Mutations in an antibody Fv modelled against a HicB family antitoxin

The binder covered two helical stretches of the target and the short loop between them, a surface where acidic and basic side chains surround a leucine and a tyrosine. The target was the HicB family antitoxin of a toxin-antitoxin system from the Terrabacteria group, and the binder was an antibody Fv. All structures and outcomes described here were computed, and none was measured experimentally.

Target sequence: MSEKKRFLLRIDPRVYAAIEKWAADDLRSVNAQMEYVLSEALKRAGRYPRPRPAEEASEGRASDDGAPPDGDA

Starting design: VH: QVQLQQSGAEVKKPGSSVKVSCKASGGSISDGPISWVRQAPGQGLEWMGGIDVILDSTNYAQKFQGRVTITADESTSTAYMELSSLRSEDTAVYYCAQVSRRGGGLYYWGKGTLVTVSS VL: SYVLTQPPSASGTPGQRVAISCSGSNSNKKIVNAHWYQQLPGAAPKLLIYSNSKRASGVPDRFSGSNSGTSASLAISRLQSEDEADYYCAAYDISSDSLVFGGGTKVTVL

Predicted structure:
Amino acid sequence: MSEKKRFLLRIDPRVYAAIEKWAADDLRSVNAQMEYVLSEALKRAGRYPRPRPAEEASEGRASDDGAPPDGDA
Amino acid sequence: QVQLQQSGAEVKKPGSSVKVSCKASGGSISDGPISWVRQAPGQGLEWMGGIDVILDSTNYAQKFQGRVTITADESTSTAYMELSSLRSEDTAVYYCAQVSRRGGGLYYWGKGTLVTVSS
Amino acid sequence: SYVLTQPPSASGTPGQRVAISCSGSNSNKKIVNAHWYQQLPGAAPKLLIYSNSKRASGVPDRFSGSNSGTSASLAISRLQSEDEADYYCAAYDISSDSLVFGGGTKVTVL
Repeated sequence: MSEKKRFLLRIDPRVYAAIEKWAADDLRSVNAQMEYVLSEALKRAGRYPRPRPAEEASEGRASDDGAPPDGDA
Repeated sequence: QVQLQQSGAEVKKPGSSVKVSCKASGGSISDGPISWVRQAPGQGLEWMGGIDVILDSTNYAQKFQGRVTITADESTSTAYMELSSLRSEDTAVYYCAQVSRRGGGLYYWGKGTLVTVSS
Repeated sequence: SYVLTQPPSASGTPGQRVAISCSGSNSNKKIVNAHWYQQLPGAAPKLLIYSNSKRASGVPDRFSGSNSGTSASLAISRLQSEDEADYYCAAYDISSDSLVFGGGTKVTVL
């Protein structure tokens, strides 16, 4: 499907370890757990992007690594 | 009060496929990751793989890679596990289970689906 | 492949304490978070413990868990006849993105 945005994250090792334990509890990879936590934080802040209307499979479309995420209306 | 309702028992021949369903009611299959766990008669629990519907993410145990496909249909709140190229040793009870919305381990469990593979 | 090892059986009389160990196949490989499941005869498994030591909702406080890093333990204090069941540890192996179950321990109440 669409490629995920990649970037280097530098965080406190203790925060990383906490996320790692949380991921293990919820049966997710660390990457998936981080994405889940960020998504939930965006929802709580009213900043989560809205689902796109019935999307065809957009093949080969890659997100630019420097582009900020957008919310759809 | 989430309930995971699984499809009924099946009898299959070697070489065929089986697709077991798991419908969430009182909650949604998007509330937390769903795993498929099987148990052969008199044996222990064996994790087969799982799906996180929100993240559109699946993972499979290496033993089953290439034979198992886990999918979900959010509109019907139903997850599916399909196991192909069945052998007699695939005879087992197949469970679906879900991590609750609050997290933690596999809190909700289906009652299991007996799949018997016999020639 | 990552394996979790449990004793095949354990027993006690009512009121006693029974403990079940769960250790990794490689003594240098840590168990990040242990989960424990109870399976009564003929029933689906039931979550007892997650995050090494947290009890799932509705689980009595006589069930407790701990983790020393490479070995996890489930303890059942004040053992009761209804505790006769199979008990499975589980841990998520981050390197393989897989949940791993131990082989199970049958607890008998004498």

Residues are numbered sequentially along each chain, not by an antibody scheme. Binder residues are marked heavy-chain or light-chain, and the others belong to the target. Each trial was made on the best design so far, called the parent, and compared with it.

Trial 1, light-chain D97T, came out level with the parent in the prediction. The CDR-L3 aspartate had rested against S29 in the target's loop, which threonine only grazed. Neither that contact nor the charge seemed to matter much, and the aspartate was kept.

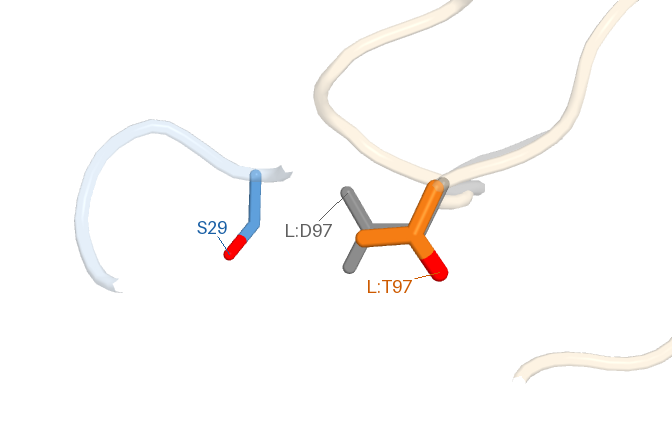
Light-chain D97T beside target S29, with the old side chain gray, the new one orange and target residues blue. These views use one predicted model apiece and draw its polar contacts as dashes; the text goes by what most predictions agree on, which may be fewer bonds.

Trial 2 combined heavy-chain L106V with light-chain V32G, Y50L and S51T, and came out behind. In the parent, the CDR-H3 leucine lay against L27, the CDR-L1 valine covered K21 and A24, the framework tyrosine brushed D25, and the CDR-L2 serine hydrogen-bonded to D25. The variant could not be placed reliably and was dropped. Smaller side chains may have cost nonpolar contact, but no single mutation could be blamed.

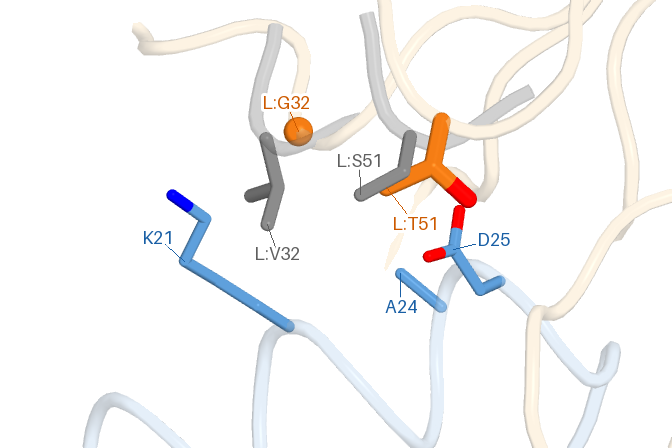
Light-chain S51T and V32G, overlaid on the parent's pose, with target K21, A24 and D25.

Heavy-chain L55K, in trial 3, also fell behind the parent. This CDR-H2 leucine had nestled against A32, E35 and Y36, whereas the lysine variant had no dependable binding pose. Despite the nearby acid, the patch probably suited a side chain able to cover its nonpolar surfaces. Leucine stayed.

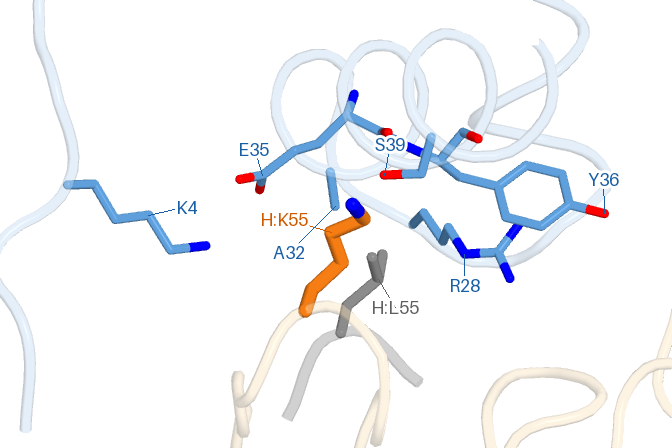
Heavy-chain L55K with target K4, R28, A32, E35, Y36 and S39.

In trial 4, heavy-chain D52M left the design behind in the prediction. The CDR-H2 aspartate had formed a salt bridge with R28, which neutral methionine cannot do. That loss was the likely cause, although the new pose was too uncertain to interpret. The parent was retained.

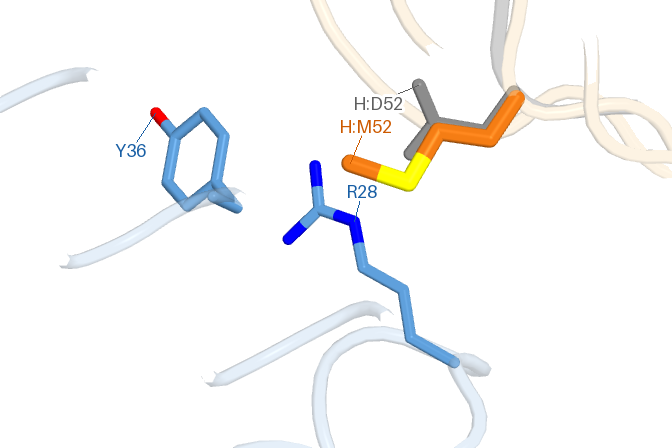
Heavy-chain D52M, overlaid on the parent's pose, with target R28 and Y36.

Trial 5 introduced heavy-chain P33Q and finished about even. In CDR-H1, proline had leaned on R28, while glutamine leaned on L27. Nearby, heavy-chain G104 traded a hydrogen bond to D26 for one to the backbone of D25, and heavy-chain L55 exchanged E35 for R28. These and other rearrangements apparently cancelled out, and the mutation was not kept.

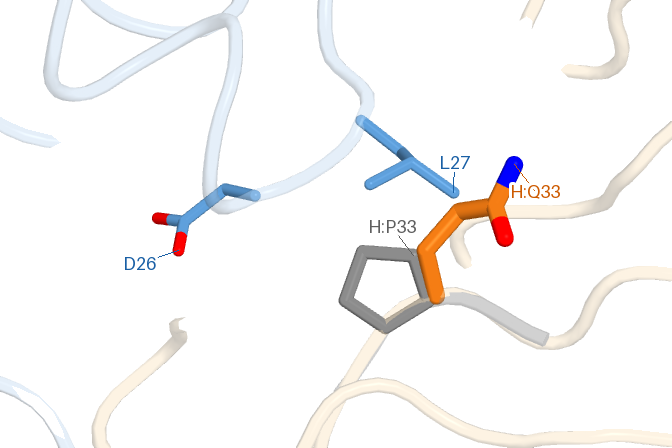
Heavy-chain P33Q with target D26 and L27.

With light-chain N33S, trial 6 came out ahead in the prediction. The CDR-L1 asparagine had hydrogen-bonded to D25 and the backbone of K21. Serine kept the bond to D25 and sat against K21 and A24. The pose shifted: light-chain H35 gained a hydrogen bond to the backbone of A24, light-chain V32 reached E20, and light-chain S51 gained a bond to K21 while losing its backbone bond to D25. The shorter polar side chain may have let the light chain settle better along the helix. This variant became the parent.

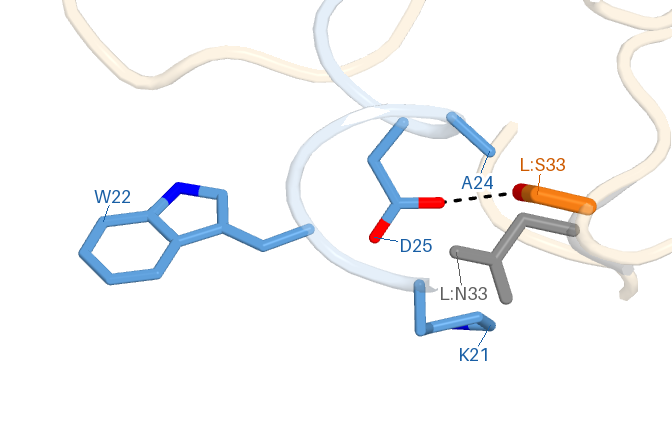
Light-chain N33S with target K21, W22, A24 and D25.

Trial 7, light-chain S51Y, landed far behind. Serine had hydrogen-bonded to both K21 and D25, and with tyrosine no trustworthy pose emerged. The ring was probably too large for a site where a small hydroxyl side chain reached two charged partners. Serine was kept.

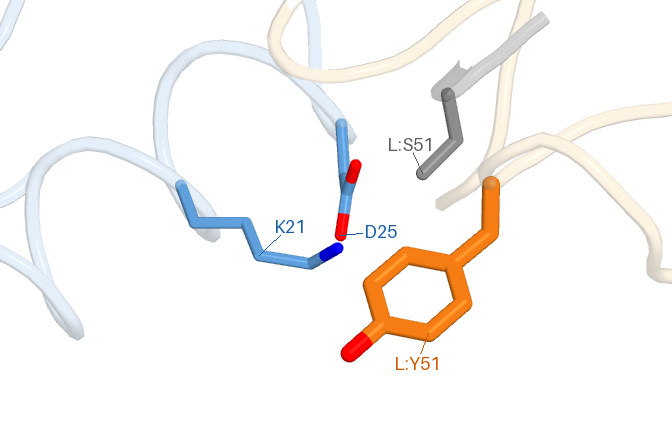
Light-chain S51Y with target K21 and D25.

Heavy-chain I54Y put trial 8 ahead of the parent. The CDR-H2 isoleucine had scarcely reached Y36. Tyrosine lay along Y36, S39, E40 and K43 and hydrogen-bonded to the last two. A ring tipped with a hydroxyl appeared well matched to this helical face, which offers an aromatic surface beside charged groups. The mutation was carried forward.

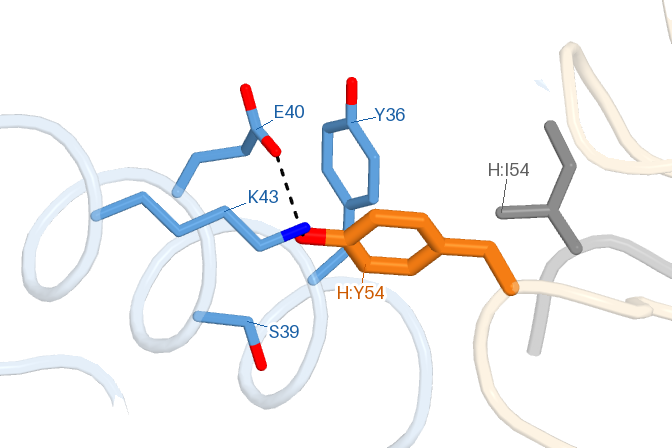
Heavy-chain I54Y with target Y36, S39, E40 and K43.

Trial 9 joined heavy-chain D52W, L55Y and R102W to light-chain H35K, and came out far behind. Heavy-chain W52 touched R28 and A32 but supplied no salt bridge. Heavy-chain Y55 gained a hydrogen bond to E35 and left Y36, while heavy-chain position 102 had no lasting contact in either form. Light-chain K35 kept the histidine's contacts and added L27. As the pose moved, heavy-chain Y54 lost its packing against S39 and K43. The missing salt bridge was a plausible contributor, though the mutations could not be separated. All were discarded.

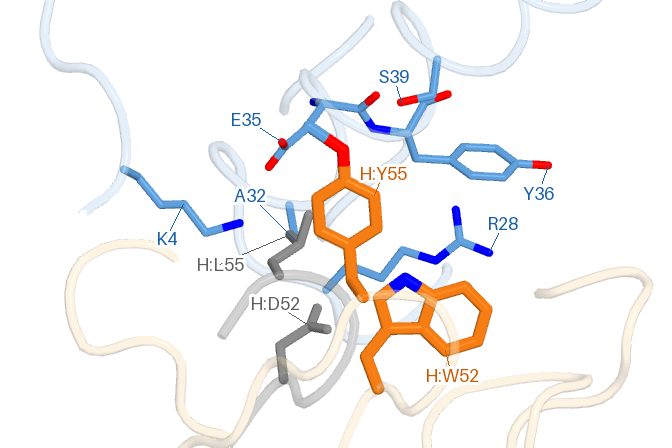
Heavy-chain L55Y and D52W with target K4, R28, A32, E35, Y36 and S39.

The prediction was essentially unchanged by heavy-chain I29V in trial 10. Neither side chain at this CDR-H1 position engaged the target consistently, and the parent stood.

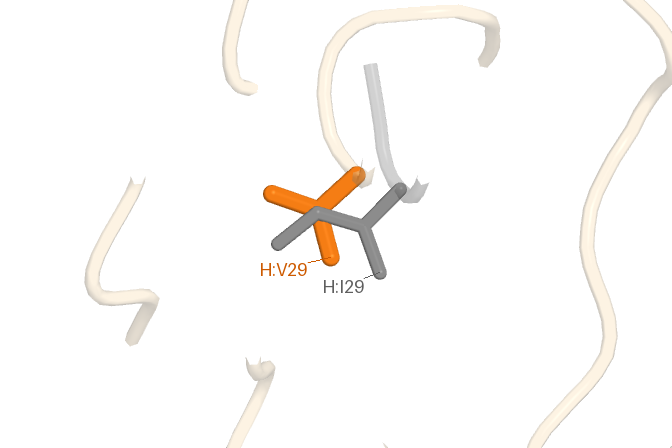
Heavy-chain I29V, with no target residue near enough to be drawn.

In trial 11, heavy-chain D52Y fell far behind the parent. Tyrosine hydrogen-bonded to R28 and pressed against R28 and Y36, but the salt bridge was gone, as was the contact of heavy-chain P33 with R28. Together with the methionine and tryptophan variants, this suggested that neutral bulk could not replace a compact negative charge opposite the arginine. Aspartate remained.

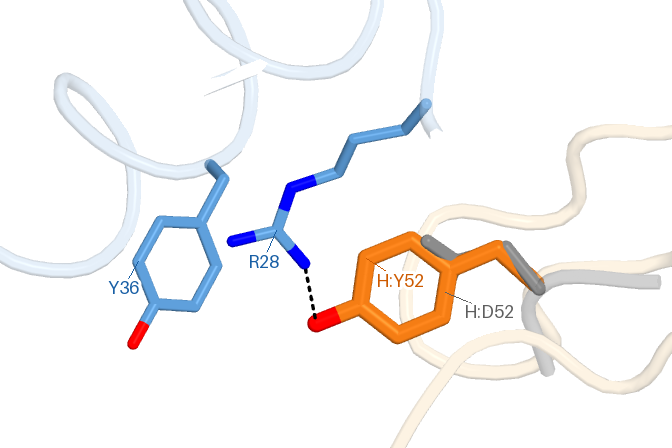
Heavy-chain D52Y with target R28 and Y36.

Trial 12 made heavy-chain D31N, Y54W and G104D together with light-chain R55N, and finished far behind. Tryptophan still met Y36 and K43 but lacked the tyrosine's hydrogen bonds. Heavy-chain D104 lost the glycine's backbone bond to D26 and put an acid beside D25 and D26, where repulsion would be expected. Heavy-chain N31 only skimmed S63 and D65, and light-chain position 55 had no stable contact before or after. Light-chain S33 also lost packing. Several of these changes could have contributed, and the set was rejected.

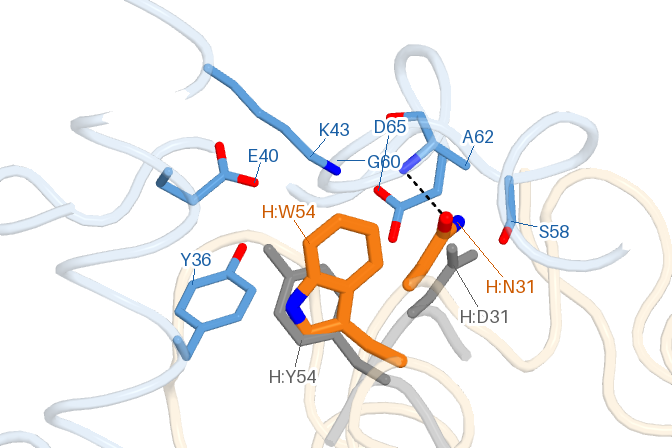
Heavy-chain Y54W and D31N with target residues including Y36, E40, K43 and D65.

Light-chain N52D, in trial 13, roughly tied with the parent. The CDR-L2 asparagine had hardly met K21, whereas aspartate formed a salt bridge with it. However, light-chain S51 lost its hydrogen bond to K21, and light-chain S33 lost its packing there. The new bridge may simply have replaced existing interactions with the same lysine. The parent was unchanged.

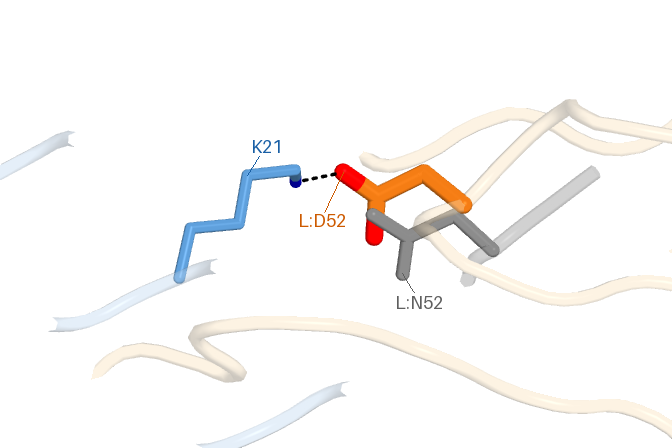
Light-chain N52D with target K21.

Trial 14, heavy-chain S100G, came out neither ahead nor behind. The pose moved, but this CDR-H3 position made no persistent contact with either residue in place, and serine was retained.

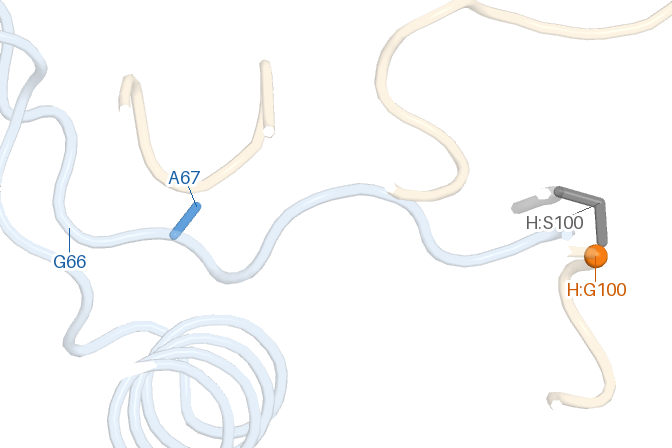
Heavy-chain S100G with target G66 and A67.

For light-chain Y92L, in trial 15, the prediction was again about level. The CDR-L3 tyrosine had covered L27, R28 and S29, while leucine made only glancing contacts with A23, A24, R28 and S29. A new hydrogen bond from light-chain S33 to K21 and contact between light-chain D97 and S29 may have compensated. Tyrosine stayed.

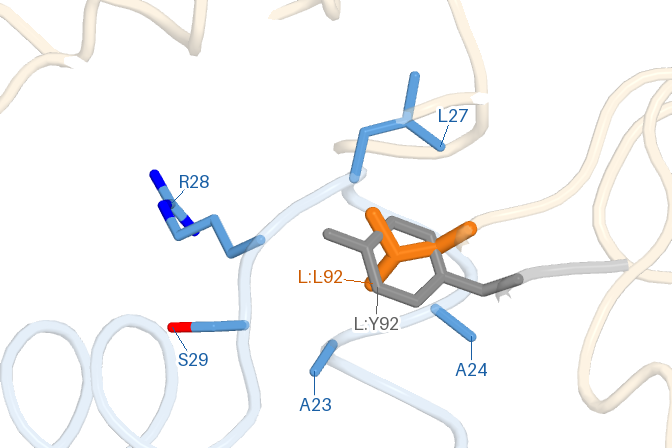
Light-chain Y92L with target A23, A24, L27, R28 and S29.

Trial 16 combined heavy-chain G103V with light-chain N52D, I94T and S95K, and came out ahead. Light-chain D52 again formed a salt bridge with K21. Heavy-chain V103, like the glycine, only brushed D26. In CDR-L3, light-chain T94 gave up the isoleucine's contact with E20, and light-chain position 95 still had no regular partner. In the shifted pose, light-chain H35 and the backbone of light-chain S51 gained hydrogen bonds to D25, while heavy-chain G104 lost its bond to D26. Because light-chain N52D alone had made little difference, the contacts did not reveal what produced the gain. All four mutations were kept.

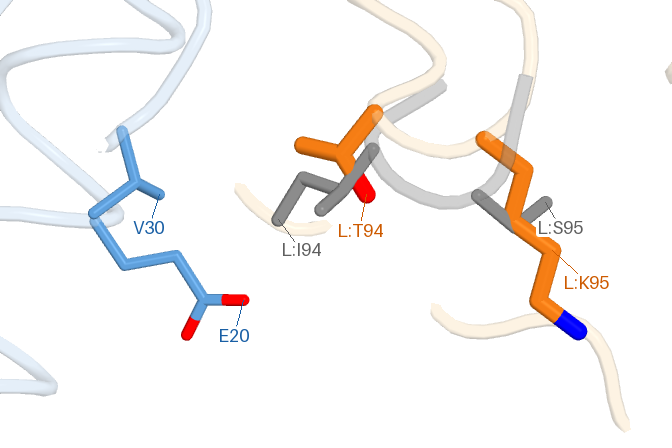
Light-chain I94T and S95K with target E20 and V30.

This variant was the best overall, carrying heavy-chain I54Y and G103V and light-chain N33S, N52D, I94T and S95K. It came out far ahead of the starting design in the prediction, with an interface modelled at moderate confidence.

Final design: VH: QVQLQQSGAEVKKPGSSVKVSCKASGGSISDGPISWVRQAPGQGLEWMGGIDVYLDSTNYAQKFQGRVTITADESTSTAYMELSSLRSEDTAVYYCAQVSRRVGGLYYWGKGTLVTVSS VL: SYVLTQPPSASGTPGQRVAISCSGSNSNKKIVSAHWYQQLPGAAPKLLIYSDSKRASGVPDRFSGSNSGTSASLAISRLQSEDEADYYCAAYDTKSDSLVFGGGTKVTVL

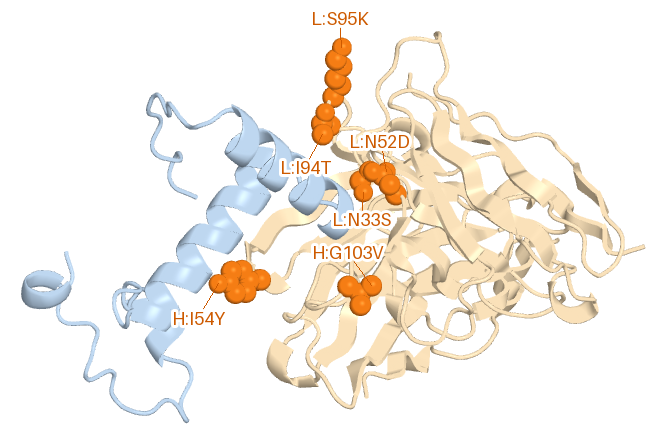
The final complex, with the target pale blue, the binder pale orange and side chains that differ from the start as orange spheres.

Against this target, the predictions favored three features in CDR-H2: an aspartate at heavy-chain 52 to pair with R28, a tyrosine at heavy-chain 54 to cover Y36 and hydrogen-bond to E40 and K43, and a nonpolar leucine at heavy-chain 55 against A32, E35 and Y36. Around K21 and D25 they favored small hydrogen-bonding side chains, namely serines at light-chain 33 and 51. Light-chain H35 and D52 joined that network, although the aspartate brought no clear gain alone. Heavy-chain V99 and L106 and light-chain Y92 and L99 surrounded L27 with nonpolar surface, with leucine tolerated in place of the tyrosine. The predictions disfavored neutral replacements for the acid facing R28, lysine at heavy-chain 55 and a bulky ring at light-chain 51. Less certainly, since the evidence came from combined mutations, they also argued against trimming the nonpolar contacts or placing an acid at heavy-chain 104, beside D25 and D26.